The target is a DUF4326 domain-containing protein from Bosea.

Target sequence: MSAPIRLQLSRRKGFDLQAVSQATNGLDAINVARPSILGNPFIVGTHGTRAECVRLFLAICDGLVPLTLGDGVFEAARAYPYVVEAQTRRLKGKNLACWCTRPKPGEADLCHAAVLLGWVNNDDVETRRAALLPICEAVR

Starting nanobody, numbered sequentially along the chain: EVQLVESGGGLVQAGESLRLSCAASGSSVRRLPVGWYRQPPGKQREGVAAIGNYDIELYAESVKGRFAISKANAKNTVYLQMNSLRPEDTAVYYCKVTDGKTEYWGQGTQVTVSS

Computed backbone of the complex, before any changes:
Amino acid sequence: MSAPIRLQLSRRKGFDLQAVSQATNGLDAINVARPSILGNPFIVGTHGTRAECVRLFLAICDGLVPLTLGDGVFEAARAYPYVVEAQTRRLKGKNLACWCTRPKPGEADLCHAAVLLGWVNNDDVETRRAALLPICEAVR
Amino acid sequence: EVQLVESGGGLVQAGESLRLSCAASGSSVRRLPVGWYRQPPGKQREGVAAIGNYDIELYAESVKGRFAISKANAKNTVYLQMNSLRPEDTAVYYCKVTDGKTEYWGQGTQVTVSS
Repeated sequence: MSAPIRLQLSRRKGFDLQAVSQATNGLDAINVARPSILGNPFIVGTHGTRAECVRLFLAICDGLVPLTLGDGVFEAARAYPYVVEAQTRRLKGKNLACWCTRPKPGEADLCHAAVLLGWVNNDDVETRRAALLPICEAVR
Repeated sequence: EVQLVESGGGLVQAGESLRLSCAASGSSVRRLPVGWYRQPPGKQREGVAAIGNYDIELYAESVKGRFAISKANAKNTVYLQMNSLRPEDTAVYYCKVTDGKTEYWGQGTQVTVSS
């Protein structure tokens, strides 16, 4: 009955994502880091700061990128809302893992996996908005 | 069916400001992504600004820092505040709303910026 959380991947010898996930809260985990299709297509350094890349990721989940660009810069990003929709059943109720460092207590988790957690585990726009609010405020 | 009516266009001098309005009927814009697009004379339509369900704002590079998009949910209206206008901002401006499947467009409002 635990709430899904965001886990940090490790290159440390012996790291086992599923074992860590089960020990943490009894849930299975899914790795959503690149090169997964669920990875953030916006790369820190290339497309902006961490906050800017997460902001763009939230926007493509909301379907904004095809609506705003006019120049077609992120063609792959145009399909992303449909990818997330198709994957929602698989991701719902699972811990989601990425390489990003865990946030300090009280700070928003600036990671696309944290965006996906709020997205797939909240079916209603109002509950989803509430779940994502700390991230939305941090990337504004 | 969503209907959109743009207003607020006109003729202004370079450096002046205008505020465009997009009034929606038939559905609430509170829960729908809204974008502003423009078509300069003789050019293809291009994206200008957008605001989504989570109040994240996107802007074309050419307008960052000068334009601001906002929603007034109580009035079911989206605004585009355009400051420091330049002659190259001259275009017909359109708002667009999408419900994820269907795109709804207004008829457009002309903005002309003279030097």

All structures and outcomes here are computed, not measured, and each effect comes from comparing predicted interfaces.

Binding after R31Y and A50L is predicted to improve. In the binder's CDR1, Arg31 forms a salt bridge with target Glu126, whereas Tyr31 hydrogen-bonds to it and lies against helical Val125. In CDR2, Ala50 only grazes target Leu64, but Leu50 meets both Leu64 and Leu67 of that loop. Added hydrophobic burial at either site could explain the gain. This variant becomes the reference, the design on which further edits are made.

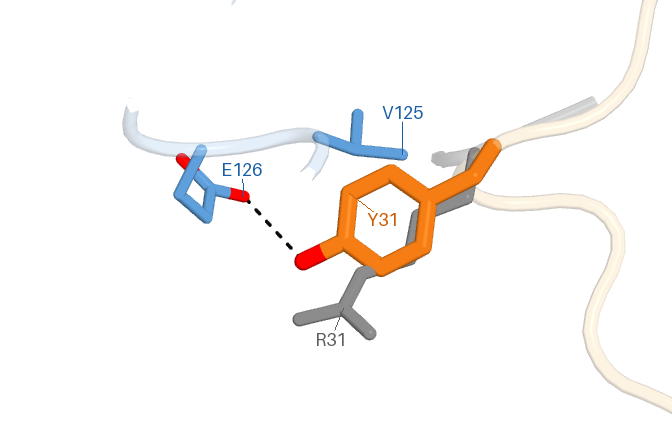
R31Y beside target Val125 and Glu126, with the old side chain gray, the new one orange and target residues blue. Dashes in these pictures mark polar contacts in a single prediction; some don't hold up in repeat predictions, and the text doesn't count them.

With P33D and I56F applied, binding is expected to fall sharply, and the binder cannot be placed reliably. In the reference, its Pro33 in CDR1 skims target Asp62 and Leu64, while Ile56 in CDR2 rests on helical Arg55 and Leu58. Repulsion from Asp62 or crowding by the ring may be responsible. Both edits are dropped.

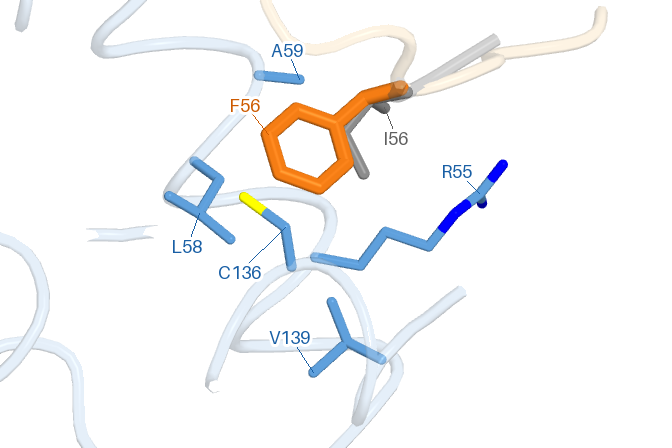
I56F with target Arg55, Leu58, Ala59, Cys136 and Val139.

The variant carrying Y31N and G52D is predicted to bind far more weakly than the reference, which stands. Its placement is uncertain, so reasons are tentative. Binder Asn31 lacks the ring that covered target Val125, and Asp52 adds bulk and negative charge where a CDR2 glycine sat close to target Asp62 and Leu64.

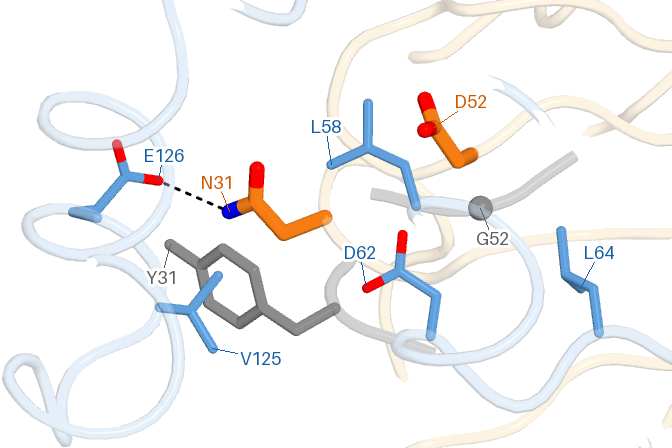
Y31N and G52D with target Asp62, Leu64, Val125 and Glu126.

Predicted binding after D55N and K101M remains comparable. Binder Asp55 in CDR2 pairs with target Arg140, whereas Asn55 finds no lasting partner. In CDR3, Met101 reaches target Tyr82, where Lys101 had no stable contact. The changes may cancel or may both matter little, and neither is kept.

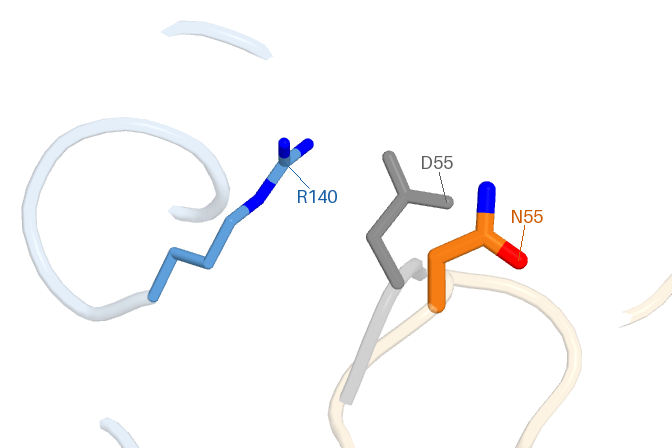
D55N beside target Arg140.

With L58G alone applied, modelled binding is greatly reduced and no reliable complex emerges. The binder's Leu58 in CDR2 normally nestles against Leu64 and Pro66 of the target loop. Glycine removes that hydrophobic contact and may also loosen the backbone, so the leucine stays.

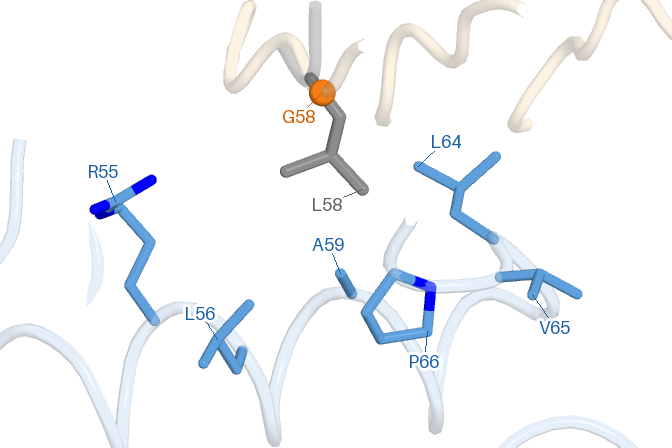
L58G with target Ala59, Leu64 and Pro66.

The variant with Y31F and L58F is expected to bind much more weakly than the reference. Binder Phe31 still lies on target Val125 and Glu126 but cannot make the hydrogen bond. Phe58 leaves the target loop for helical Arg55 and Ala59, and binder Tyr54 loses touch with target Arg128. Either the missing hydroxyl or the displaced contact could be costly, and both edits are discarded.

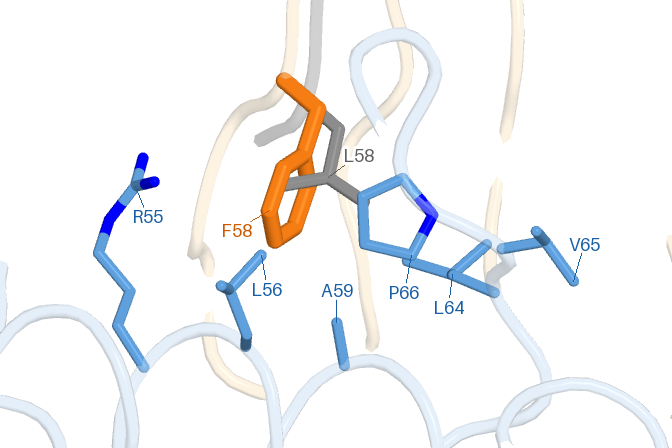
L58F with target Arg55, Ala59, Leu64 and Pro66.

Binding after Y31L and E57W is predicted to deteriorate. Binder Leu31 retains target Val125 but gives up Glu126. Trp57 in CDR2 preserves the backbone hydrogen bond to target Arg55 and adds contact with Arg140, while binder Tyr54 parts from target Leu58. The result again suggests a role for the Tyr31 hydroxyl, without isolating it. The reference is unchanged.

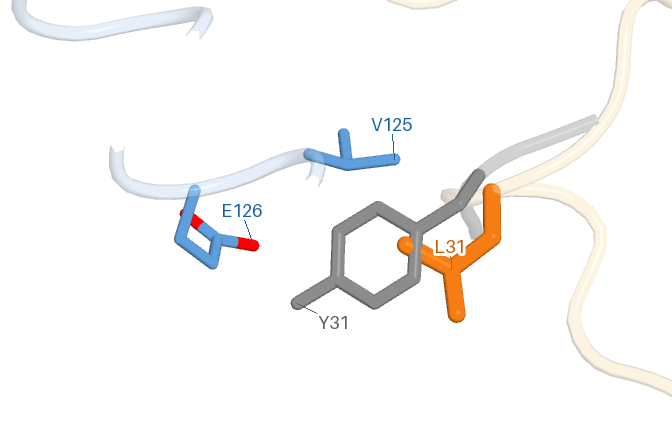
Y31L beside target Val125 and Glu126.

With R30K and G52K applied, predicted binding drops steeply, leaving the binder's position unresolved. Lysine preserves the charge with which binder Arg30 in CDR1 pairs with target Glu126, so the long side chain replacing Gly52 is the likelier cause. Variants with either charge at 52 fare badly, suggesting little room beside target Asp62 and Leu64. Neither edit is retained.

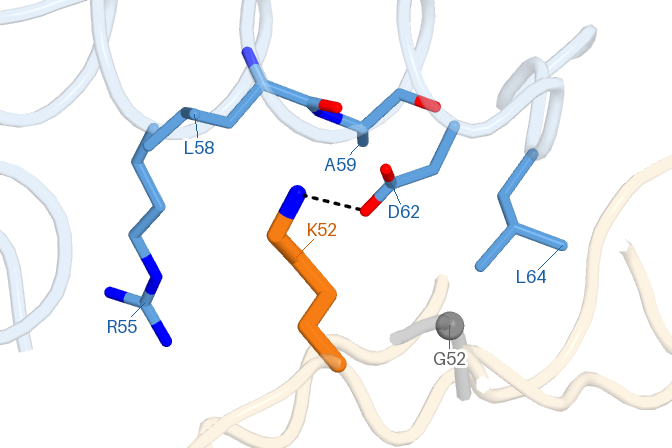
G52K with target Leu58, Ala59, Asp62 and Leu64.

The D55Y variant is predicted to bind more strongly than the reference. Binder residue 55 trades its salt bridge with target Arg140 for a hydrogen bond to Arg129 and a place along Arg129, Leu133 and Cys136. This helical face offers nonpolar surface, including the stem of the arginine, which a ring probably covers better than a short carboxylate. Tyr55 joins the reference.

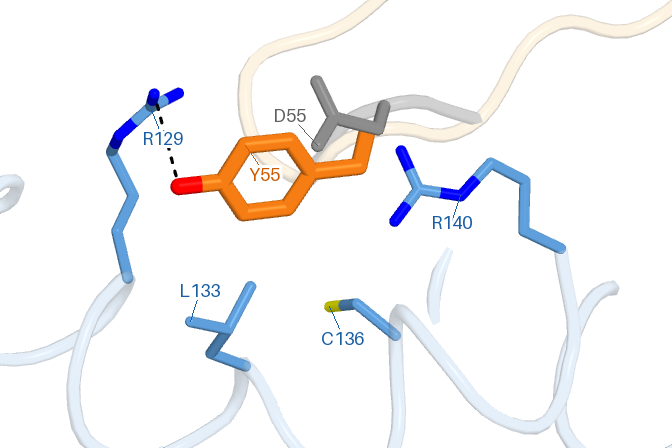
D55Y with target Arg129, Leu133, Cys136 and Arg140.

Computed binding after L50I and Y55D deteriorates markedly. Binder Ile50 touches target Leu64 and Leu67 just as leucine does. Asp55 forms a salt bridge with target Arg129 but abandons Leu133 and Cys136, and binder Tyr54 slips off target Leu58. Undoing the previous gain presumably accounts for some of the loss, though isoleucine's different branching may contribute. Both edits are set aside.

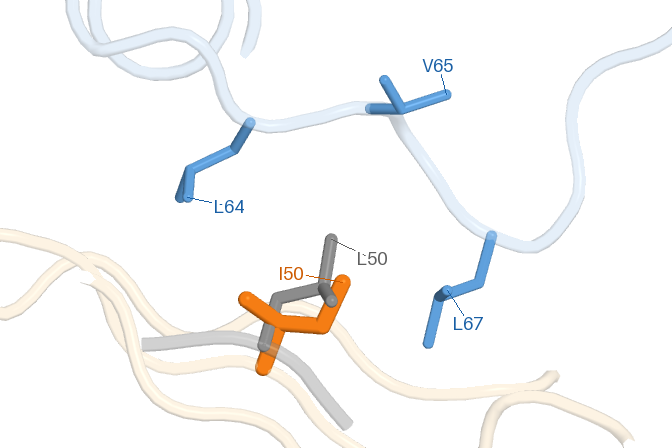
L50I with target Leu64, Val65 and Leu67.

With P33L and N53R applied, binding is expected to be enhanced. Binder Leu33 settles against target Asp62, Gly63 and Leu64, where proline made only glancing contact. Arg53 in CDR2 keeps the backbone hydrogen bonds of Asn53 to target Asp62 and Arg129, and now engages Asp62 through both its backbone and a salt bridge. Binder Arg30 also gains contact with target Arg129, and Tyr54 gains Val125 while losing Leu58. Closer fit and charge pairing are both plausible causes, and the pair enters the reference.

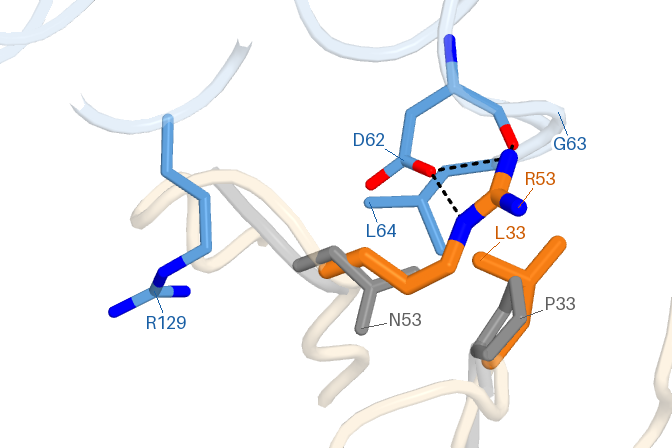
N53R and P33L with target Asp62, Gly63, Leu64 and Arg129.

The variant bearing L33K and L58R is predicted to bind far less strongly than the reference. Binder Lys33 hydrogen-bonds to the backbone of target Asp62, while Arg53 loses its own such bond and contact with Gly63 disappears. Binder Arg58 bonds to target Thr68 but relinquishes Ala59 and Pro66. Charged groups seem poor substitutes around the greasy target Leu64, and both leucines remain.

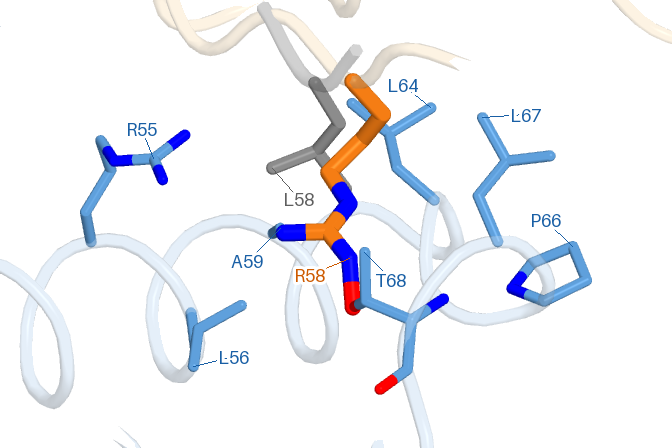
L58R with target Ala59, Leu64, Pro66 and Thr68.

Modelled binding after L33Y alone deteriorates severely. Binder Tyr33 bonds to the backbone of target Asp62 but no longer touches Gly63 or Leu64. Binder Arg53 again loses its bond to that backbone, and Tyr54 separates from target Leu132. New contacts elsewhere, including binder Ile56 with target Ala59 and Cys136, do not compensate. The ring probably fits this site poorly, so Leu33 is kept.

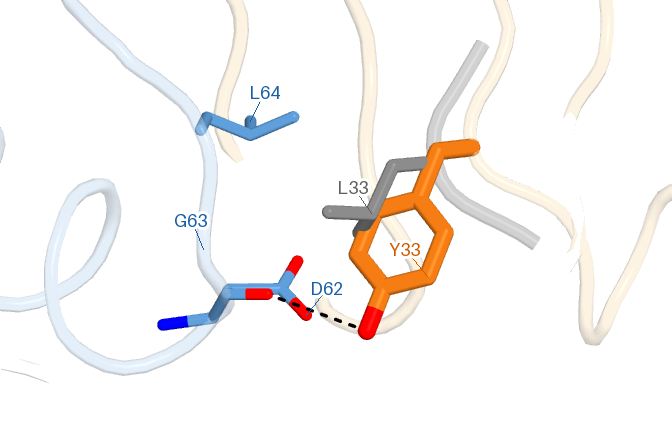
L33Y with target Asp62, Gly63 and Leu64.

With Y55F applied, predicted binding is maintained. Binder Phe55 lacks the hydrogen bond to the backbone of target Arg129 yet still covers Arg129, Leu133 and Cys136. The ring, more than the hydroxyl, therefore appears to supply the benefit. The reference keeps tyrosine.

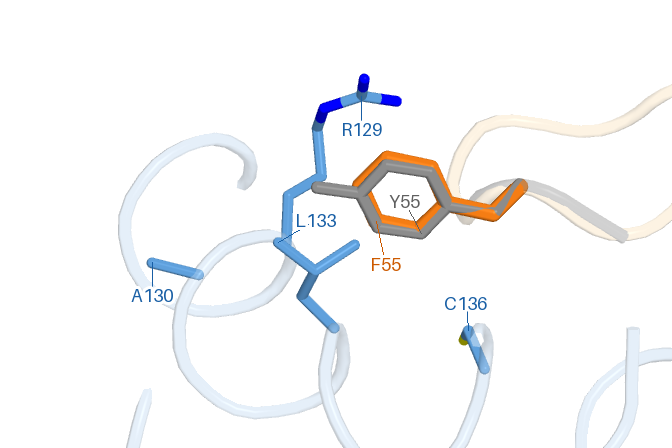
Y55F with target Arg129, Leu133 and Cys136.

The variant combining R30K and Y55W is expected to bind about as strongly as the reference, and is not adopted. Binder Lys30 reproduces the salt bridge to target Glu126 and, like arginine, lies against the similarly charged Arg129. Trp55 forgoes the hydrogen bond but covers the same helical face and extends to target Arg140. The tolerance of Lys30 here further implicates G52K in the earlier loss.

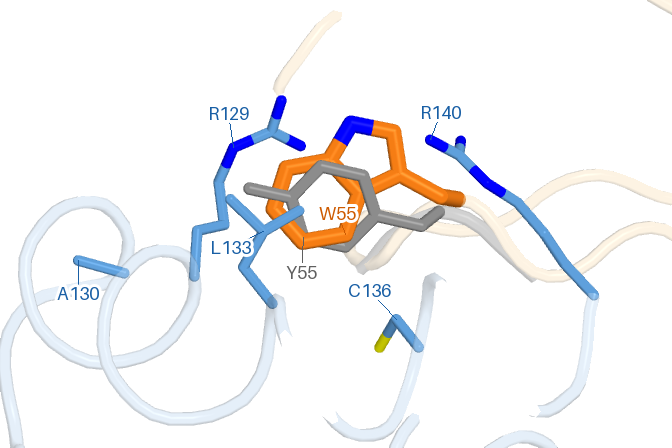
Y55W with target Arg129, Leu133, Cys136 and Arg140.

Binding after the reversions L33P and Y55D is predicted to weaken. Binder Pro33 touches only target Leu64, and Asp55 exchanges the helical face for a backbone hydrogen bond to Arg140. Binder Arg53 loses its bond to the backbone of target Asp62 and approaches the like charge of Arg128, while Tyr54 leaves target Leu132. Reduced hydrophobic coverage is a likely explanation, and the reference stands.

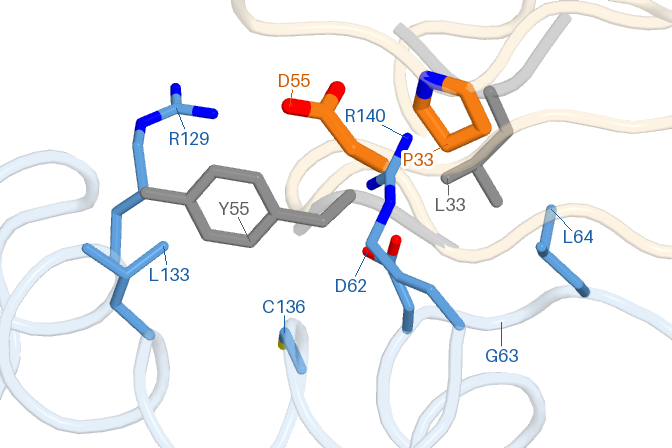
Y55D and L33P with target Asp62, Leu64, Arg129, Leu133 and Arg140.

With L33I and I56Y applied, computed binding is heavily reduced. Binder Ile33 keeps target Asp62 and Leu64 but misses Gly63. Tyr56 leaves target Arg55, spreads over Leu58, Ala59, Asp62 and Leu64, and hydrogen-bonds to Asp62. These contacts do not readily explain so large a loss, although both variants with a ring at 56 fare badly. Neither edit is carried forward.

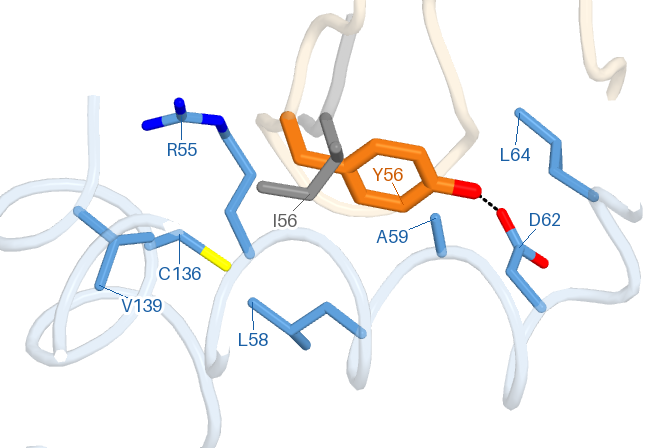
I56Y with target Arg55, Leu58, Ala59, Asp62 and Leu64.

The best design overall carries R31Y, P33L, A50L, N53R and D55Y. It is predicted to bind far better than the starting nanobody, through a confidently modelled interface.

Final sequence: EVQLVESGGGLVQAGESLRLSCAASGSSVRYLLVGWYRQPPGKQREGVALIGRYYIELYAESVKGRFAISKANAKNTVYLQMNSLRPEDTAVYYCKVTDGKTEYWGQGTQVTVSS

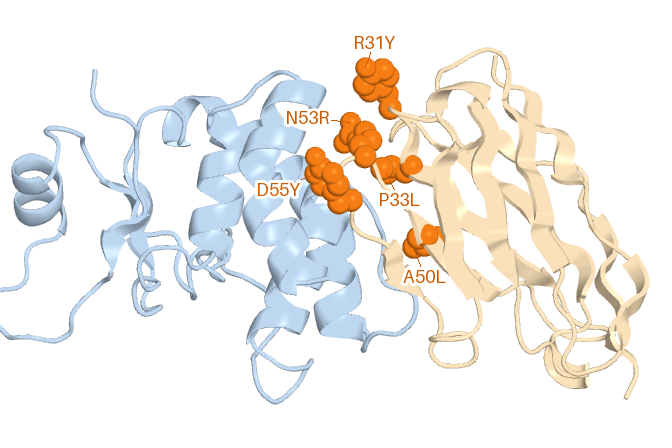
The final complex, with the target pale blue, the binder pale orange and side chains that differ from the start as orange spheres.

Against this target, the predictions favor hydrophobic coverage by CDR1 and CDR2, supported by polar contacts to Asp62 and Glu126. Leucines at binder positions 33, 50 and 58 surround target Leu64 and its loop, with the evidence clearest at 33 and 58. Binder position 55 prefers an aromatic ring over target Arg129, Leu133 and Cys136, and tyrosine, phenylalanine and tryptophan appear comparable. Binder Tyr54, never varied, lies among target Asp62, Trp119, Val125, Arg128, Arg129 and Leu132. Target Glu126 is served by a positive residue at binder position 30 and a tyrosine at 31, and target Asp62 by binder Arg53, although these are never tested singly.

The predictions disfavor glycine at binder position 58, tyrosine at 33 and aspartate in place of the ring at 55. Paired edits also caution against charged side chains at 33, 52 and 58, rings at 56 and 58, and loss of the tyrosine at 31. A new hydrogen bond or salt bridge is not in itself expected to help when it costs a well-fitted hydrophobic contact.